The target, the C-CAP/cofactor C-like domain of Xenopus laevis TBCC domain-containing protein 1: PHTHRMVVMSQISKQTLAKSSKTLVDARVKIHRCSDCYIYLLSPLRSVTVEKCQNCTIILGPVQTVLHIQMCYNVKIIAVCQRLSLLSTTNCTFHILTPTRPLFYCGNQGAVLAPFHIRYSMLEDHMAQTGL

The starting binder, a 126-residue nanobody: QVQLVESGGGLVQAGGSLRLSCAASGRISSINTMGWYRQAPGKQRELVAAITANGIWFYGDFVKGRFTISRGNAKNTVYLQMNSLSVEDTAVYYCAASRNPDPDDDSISTSSMNYWGQGTQVTVSS

In silico complex, binder last:
């Protein structure tokens, strides 16, 4: 049995980055304390936590289990995911395609849910790989 | 040791189209990903589109299906077809390229462009 690789992206600022590497496939990802960034993680992912980020745009490949956003300010998230979970988010926009109802825990203000709208070449294949 | 030269920018009316071209020269065997970024005055440089040598592509979220990236047969030229242009698309458009990815490094990878062109101005009038 394989363990799920943990990938941590922390304290990145004022950058655009995109990854579609094999190291992200089926990974548990944490995006932590990033500011003023555009982040593209274009692989099928196991789970994603976005925490303490501000003024970022984050585009993800399909998230097989949970996409959890907490303690974020002015963040845009674009993803397909099994479940969306929000805690203490402020002025964040979620362009999400999900088969389940989003979970709103406490402390959310100004959250906007919007249609999923992005394209990349492997999107359909990655959705198939994650059962989404 | 790699040079990128853009062409095809200019002035166009809203709703119109432009096709940008970028040619790479020099030690091009080390290039994997080529793409386009744009920057309007006072704004952060943002990804428009990128394509790898093996044809994997992706677009910035604002593109919304209006632009198409493609790569020439020799793989040292990249094109951006821009349709349905609006005033918000006014910017300097830069060609960019990255070296082959480092699959074991979880820092910046294929989007971390190593080479940049001088830019070509695109101006969309209403």
């Amino acid at each position: 049995p394989h363990t799920h690789r943990m990938v941590v992206m922390s304290q990145i600022s004022k950058q655009t980055l995109a990854k579609s590497s094999k190291t992200l496939v089926d990974a548990r990802v944490k995006i932590h304390r990033c500011s003023d960034c555009y982040i593209y993680l274009l692989s099928p992912l196991r789970s994603v936590t976005v925490e303490k980020c501000q003024n970022c745009t984050i585009i993800l490949g399909p998230v097989q289990t949970v996409l959890h956003i907490q303690m974020c300010y002015n963040v845009k998230i674009i993803a397909v995911c099994q479940r969306l979970s929000l805690l203490s988010t402020t002025n964040c926009t979620f362009h999400i395609l999900t088969p389940t109802r989003p979970l709103f825990y406490c402390g959310n203000q100004g959250a906007v849910l919007a249609p999923f709208h992005i394209r990349y070449s492997m999107l359909e294949d990655h959705m198939a790989q994650t059962g989404l | 040791q790699v040079q990128l030269v853009e062409s095809g920018g200019g002035l166009v009316q809203a709703g119109g189209s432009l096709r940008l071209s970028c040619a790479a020269s020099g030690r091009i065997s080390s290039i994997n990903t080529m793409g386009w970024y744009r920057q309007a005055p006072g704004k952060q440089r943002e990804l428009v589109a990128a394509i790898t040598a093996n044809g994997i592509w992706f677009y910035g979220d604002f593109v919304k299906g209006r632009f198409t990236i493609s790569r020439g047969n020799a793989k040292n030229t990249v094109y951006l077809q821009m349709n349905s242009l609006s005033v918000e698309d006014t910017a300097v458009y830069y060609c960019a390229a990255s070296r082959n990815p480092d699959p074991d490094d979880d820092s910046i990878s294929t989007s971390s462009m190593n080479y940049w062109g001088q830019g070509t101005q695109v101006t969309v009038s209403s």

The site spans target strands bearing T16, L17, A18, Y38, Y40 and K76, along with loop residues such as L42, H117 and R119 to S121. Numbering runs sequentially along each chain, not by an antibody scheme. All structures and binding effects here are computed from modelled interfaces, and none is measured.

At the start, binder W57 in CDR2 lies against target R119, Y120 and S121, while its neighbour F58 meets target A18, L42 and Y120. In CDR3, T110 hydrogen-bonds to the target A18 backbone and S111 touches target L17. The framework also takes part, setting L47 against target Y40 and pairing D61 with target K76 in a salt bridge. Each step mutates the current lead, the best design so far.

Step 1 is G55T+W57I+F58I+I108A, and this form is predicted to perform about on a par with the start. The binder docks differently. Its I57 gives up target S121 for a backbone hydrogen bond with target V8, and I58 settles against target V7 and T23, while T55 and A108 only graze the surface. The lost aromatic rings may have helped specify the original placement. The start remains the current lead.

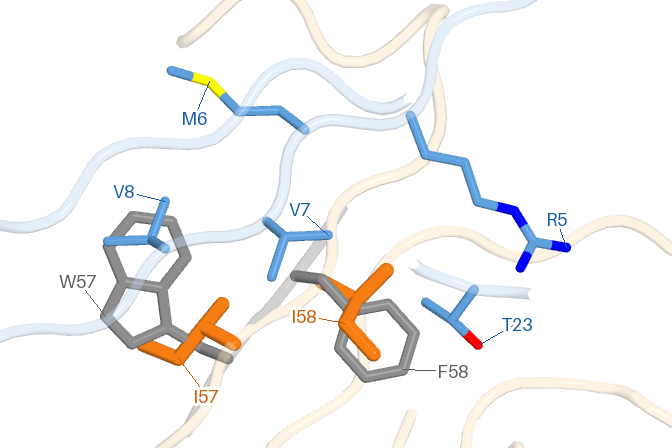
F58I and W57I near target V7, V8 and T23, with the old binder overlaid on the new pose, old side chains gray, new ones orange and target residues blue. Dashes in these pictures mark polar contacts in a single prediction; the text goes by what most predictions agree on, which may be fewer bonds.

Step 2, W57K+D106V, gives far weaker computed binding. No reliable bound arrangement emerges. Binder W57 had lain along target R119 to S121, whereas D106 had no stable partner, so losing the ring is a plausible cause, though the pair does not isolate it.

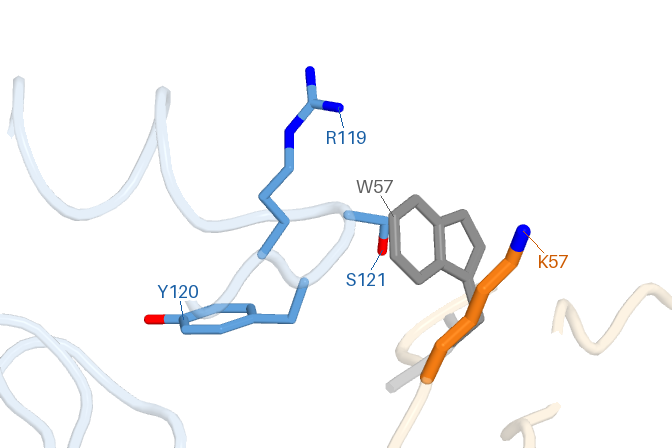
W57K beside target R119, Y120 and S121.

Step 3 is I108L, and all told, this variant is predicted to bind far more weakly. Its placement becomes uncertain. Binder I108 had no lasting contact with the target, so the contacts do not explain the drop.

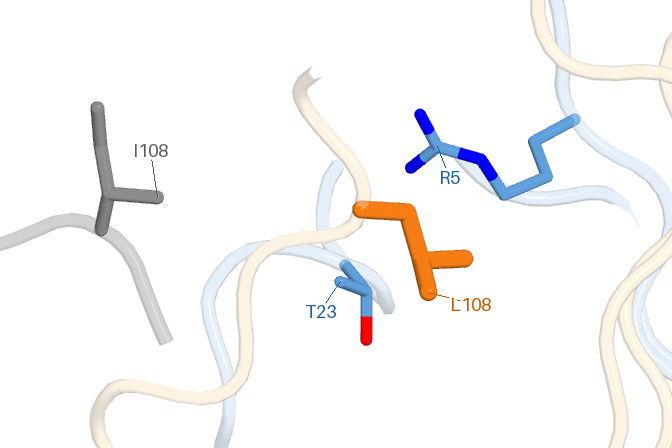
I108L near target R5 and T23, with the old binder overlaid on the new pose.

Step 4 is D106Q+S111Q, and the takeaway is that predicted binding deteriorates. Binder Q106 gains a backbone hydrogen bond with target S20, position 111 trades target L17 for a hydrogen bond to Q15, and binder D104 reaches target K22. However, binder F58 and T110 both let go of target A18, which may outweigh those gains.

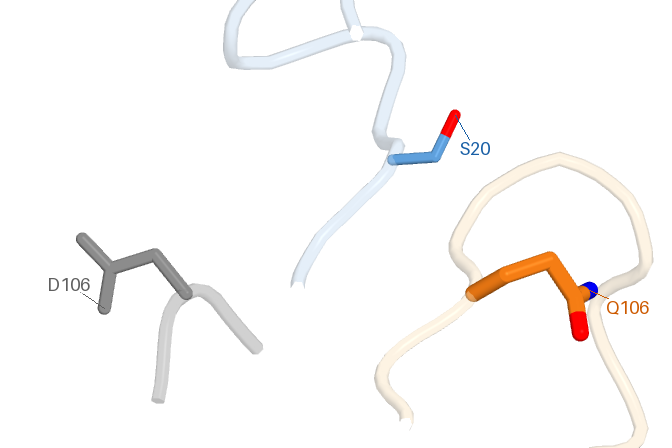
D106Q near target S20, with the old binder overlaid on the new pose.

Step 5 is W57K+F58L+D106V+I108L, and against the target this form is predicted to outperform the current lead. The pose shifts, and two previously idle CDR3 positions engage: V106 rests against target A18 and L108 against target T16, each also bonding backbone to backbone, much as neighbouring strands do. Binder K57 keeps the backbone bonds to target S121, L58 sits against target Y40 and L42, and the binder Y59 backbone now bonds to target Y40 and R119.

Three of these mutations did badly in steps 2 and 3, so their value depends on context. Perhaps the smaller residue at 58 permits a shift that the altered CDR3 can exploit. All four are carried forward.

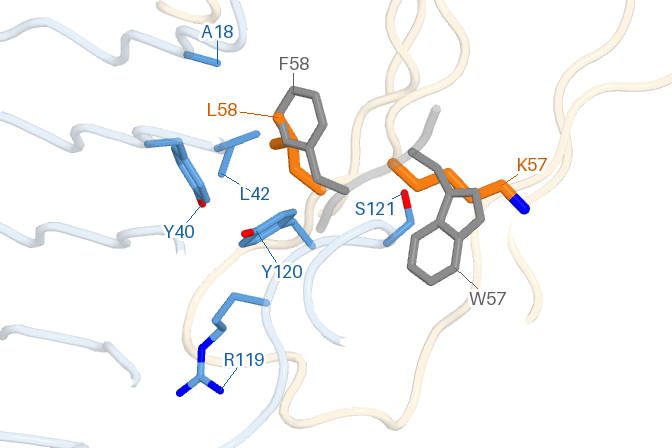
F58L and W57K among target A18, Y40, L42 and R119 to S121.

Step 6, the reversion V106D, yields far weaker computed binding. Binder V106 had nestled against target A18, and with aspartate no dependable pose remains. Either residue can make backbone hydrogen bonds, so the likely problem is the cost of stripping water from a charge beside a nonpolar methyl group.

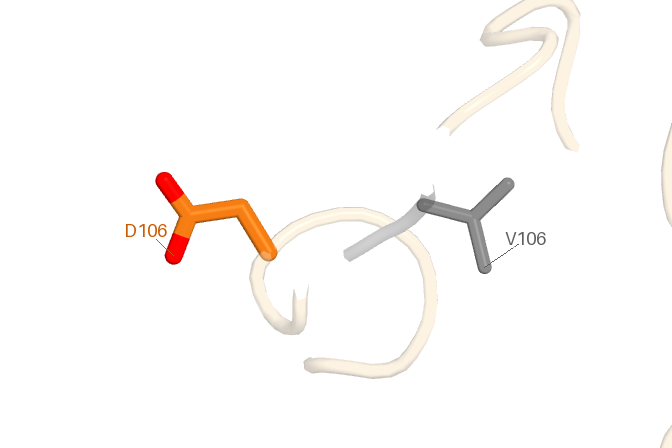
V106D, with the old binder overlaid on the new pose and no target residue close enough to draw.

Step 7 is the reversion L58F, and overall the variant is expected to bind far more weakly. It has no well-defined docking. Leucine had fitted against target Y40 and L42. Phenylalanine was accommodated in the starting design, so its bulk seems to be a liability in the shifted arrangement specifically.

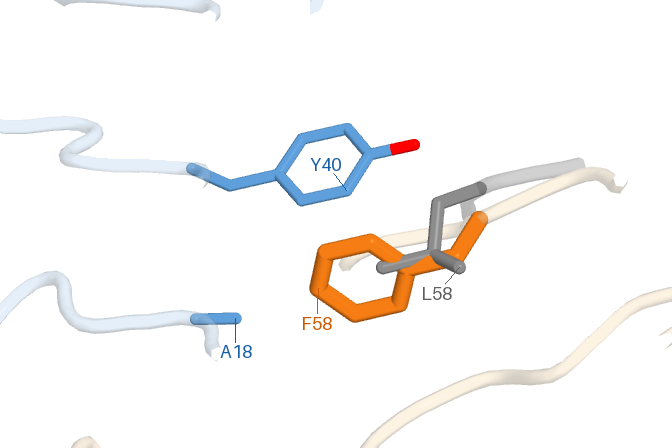
L58F near target A18 and Y40, with the old binder overlaid on the new pose.

Step 8 is S107Y, and the upshot is that predicted binding slips slightly. The ring lies against target Q15 and L17, which serine only brushed. Meanwhile binder L58 loses target L42, D105 loses its close fit against target K19, and S109 loses its hydrogen bond to target Q15. Making room for the ring may strain the surrounding interface.

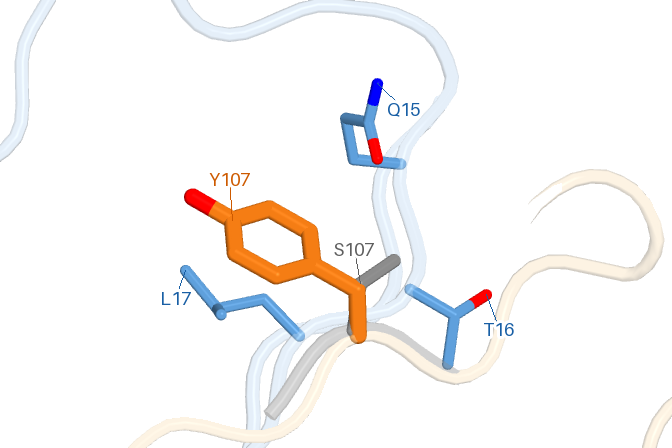
S107Y beside target Q15, T16 and L17.

Step 9 is D105Y, a form modelled to perform far worse than the current lead. Binder D105 had formed a salt bridge with target K19, and the mutant cannot be placed reliably. Neutral tyrosine cannot replace that charge pairing, which probably helps anchor CDR3.

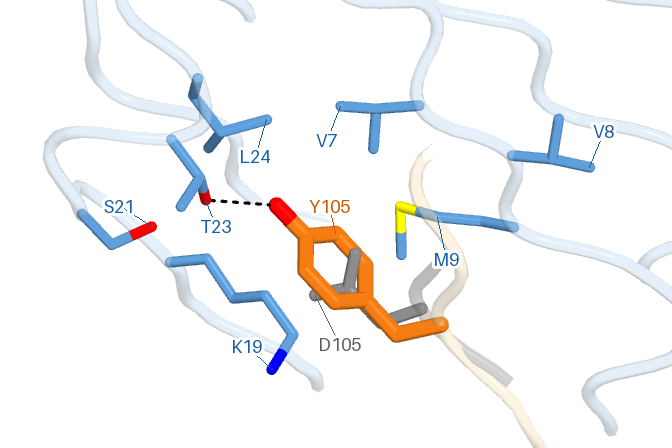
D105Y near target M9, K19 and S21, with the old binder overlaid on the new pose.

Step 10, G55L, leaves computed binding essentially unaltered. Glycine and leucine alike only skim target S121, so the added hydrophobic surface in CDR2 apparently finds little to cover. The current lead keeps G55.

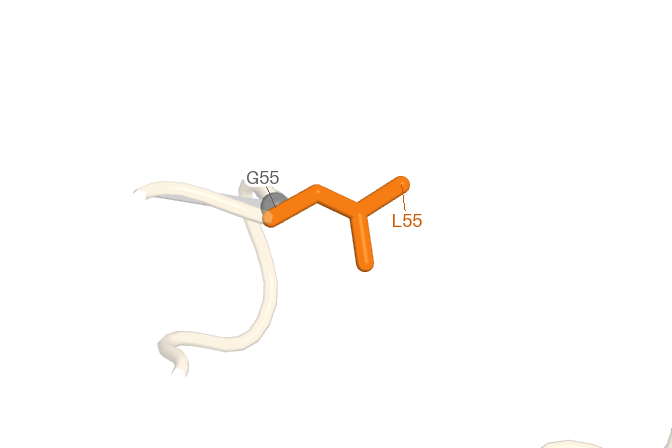
G55L, with no target residue close enough to draw.

Step 11 is T33I+S107N, and all told, the variant is predicted to bind more strongly. Binder N107 rests against target L17, firming up a marginal contact, although S109 loses its bond to target Q15. Position 33 in CDR1 makes no steady target contact either way, so any effect there is presumably indirect. Neither mutation can be credited alone, and both join the current lead.

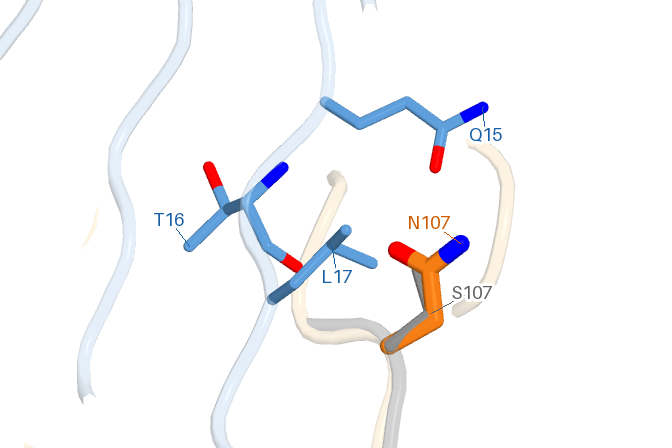
S107N beside target Q15, T16 and L17.

Step 12 is N114K, and the takeaway is that predicted binding improves. Neither side chain holds a target contact at this CDR3 position, but binder D104 now sits snugly against target S20. A change in loop shape or overall charge could be responsible, and the contacts cannot say which. K114 is carried forward.

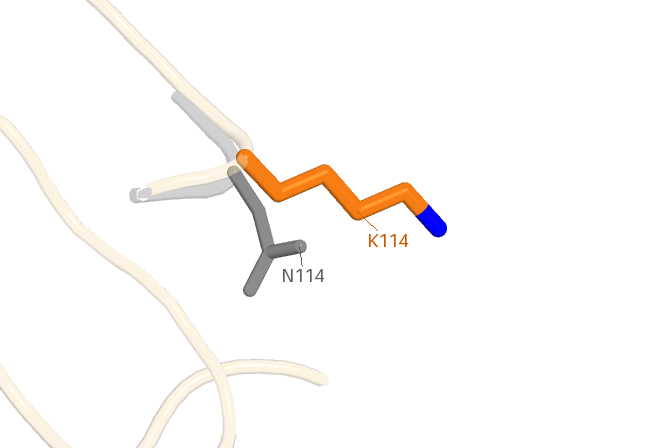
N114K, with no target residue close enough to draw.

Step 13 is D104Y+N107L, and this form is predicted to perform worse than the current lead. Binder Y104 retains the contacts with target S20 and S21, but L107 cannot make the hydrogen bond that N107 now offers target Q15, and it only brushes target L17. Further off, binder Y59 and D61 lose backbone bonds to target R119. New bonds to target H117 and Q15 apparently fail to compensate.

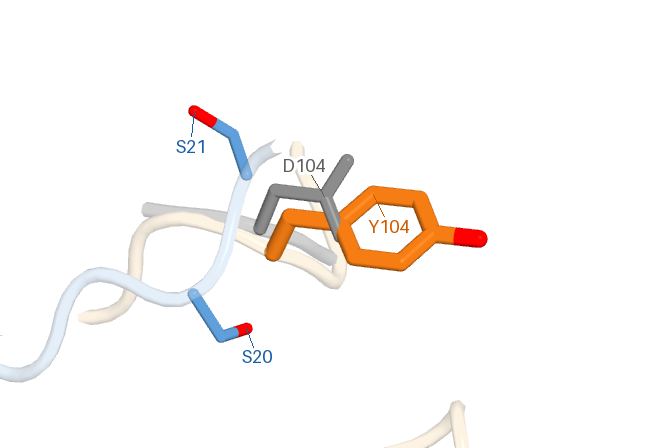
D104Y beside target S20 and S21.

Step 14, L58K+D105V, gives much weaker computed binding. No trustworthy complex emerges. One mutation puts a charge where leucine met target Y40 and L42, and the other removes the charge paired with target K19. Either could do the damage.

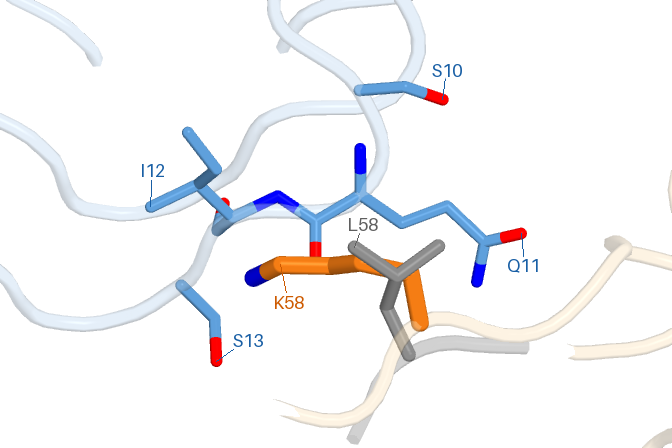
L58K near target S10 to S13, with the old binder overlaid on the new pose.

Step 15 is N54D, and on balance the variant is expected to bind more weakly. Binder N54 in CDR2 had hydrogen-bonded to target S20, whereas aspartate finds no stable partner. The two are nearly the same shape, suggesting that the amide donor matters or that negative charge is unwelcome here. Binder D104 also loosens against target S20, and N107 loses its bond to target Q15.

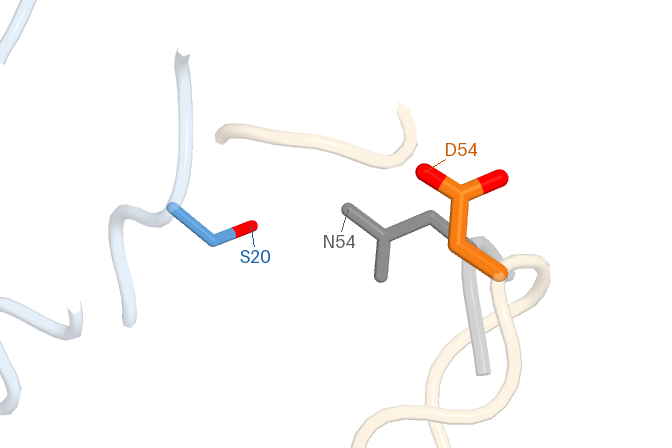
N54D beside target S20.

Step 16 is I56H+L58F+D105Y+S109T, and the upshot is that predicted binding deteriorates sharply. Locally, each new residue finds company: H56 bonds to target S20, F58 extends to target A18 and S20, Y105 spreads over target M9 and L17 to K19, and T109 touches target Q15. Yet the salt bridge to target K19 is gone, and binder K57 loses its hold on target S121. Broader contact seems a poor substitute for these specific anchors.

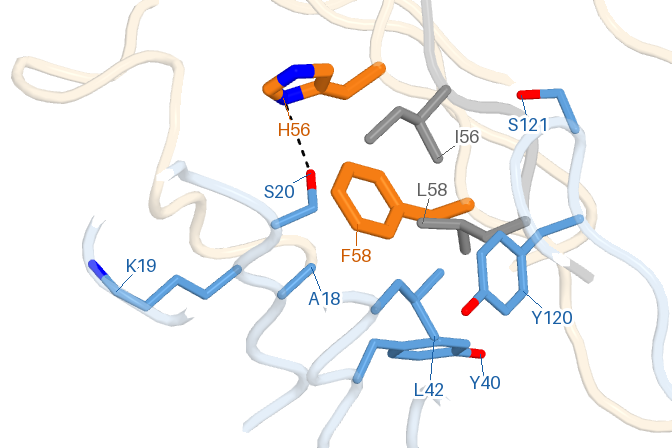
L58F and I56H among target A18, S20, Y40 and L42.

Step 17 is V106Q+L108N, a form modelled to fall far below the current lead. Its position on the target is unresolved. Polar amides replace the nonpolar side chains that met target A18 and T16, and which may have sheltered the backbone pairing from water. Their separate effects are not isolated.

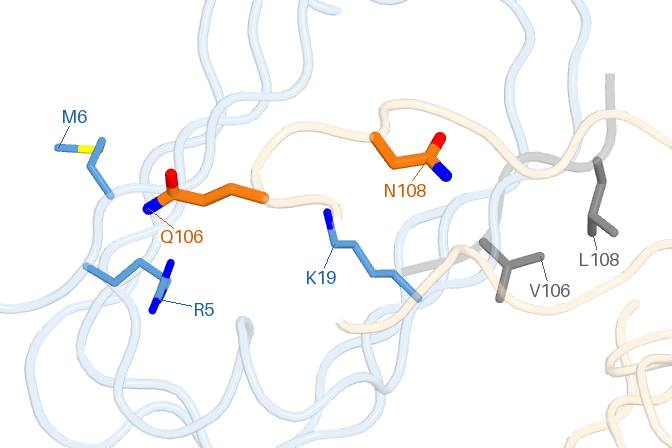
V106Q and L108N near target R5, M6 and K19, with the old binder overlaid on the new pose.

Step 18, N54Y+Y59M+D104T+S109Y, yields far weaker computed binding. The binder has no convincing pose. Its N54 and D104 had held target S20, Y59 had engaged target Y40 and R119, and S109 had bonded to target T16. With so much disturbed together, no single cause can be assigned.

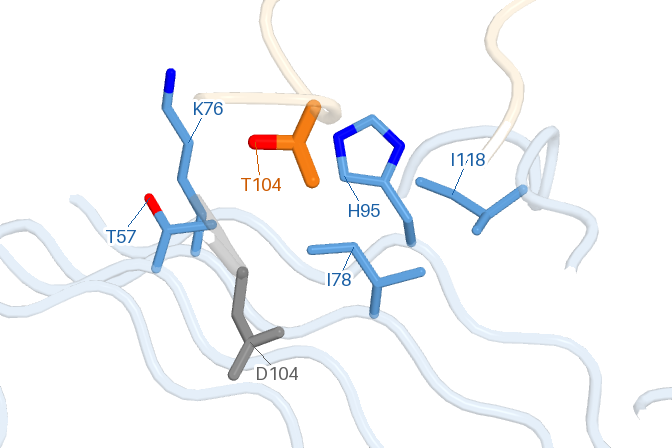
D104T near target T57, K76 and I78, with the old binder overlaid on the new pose.

The best design is the lead from step 12, T33I+W57K+F58L+D106V+S107N+I108L+N114K. It has a confidently modelled interface and is predicted to bind far better than the start.

Its sequence: QVQLVESGGGLVQAGGSLRLSCAASGRISSINIMGWYRQAPGKQRELVAAITANGIKLYGDFVKGRFTISRGNAKNTVYLQMNSLSVEDTAVYYCAASRNPDPDDVNLSTSSMKYWGQGTQVTVSS

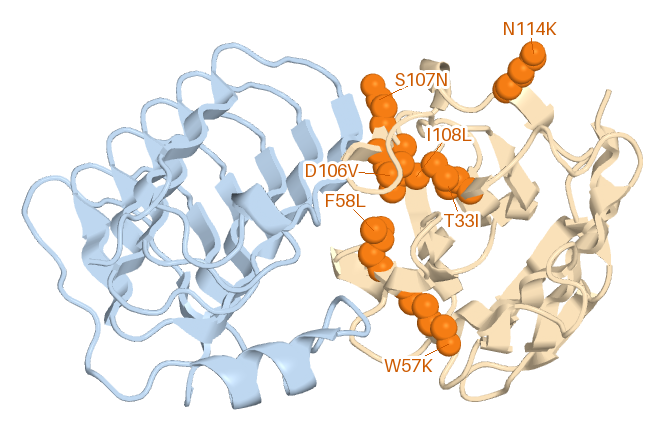
The whole final complex, with the target pale blue, the binder pale orange and side chains that differ from the start as orange spheres.

For this target, the predictions favor a binder whose CDR3 runs along the stretch from T16 to S20, pairing backbones through binder positions 104, 106, 108 and 109. They favor aspartate at 105 opposite target K19 and aliphatic side chains at 106 and 108, namely valine and leucine. Asparagine at 107 suits target Q15 and L17, although it arrived together with I33. Lysine at 114 helps without a direct contact.

In CDR2, they favor asparagine at 54 for target S20 and leucine at 58 for target Y40 and L42, with the backbones of binder K57 and Y59 fastened to target S121 and R119. Framework L47, D61 and K64 complete the interface at target Y40, K76 and H117, though no substitutions test them.

Within this arrangement, the predictions argue against negative charge at binder 54 or 106, phenylalanine at 58, loss of the acid at 105 and, mildly, tyrosine at 107. They also favor keeping K57, L58, V106 and L108 together, since each tested subset of those four fares far worse.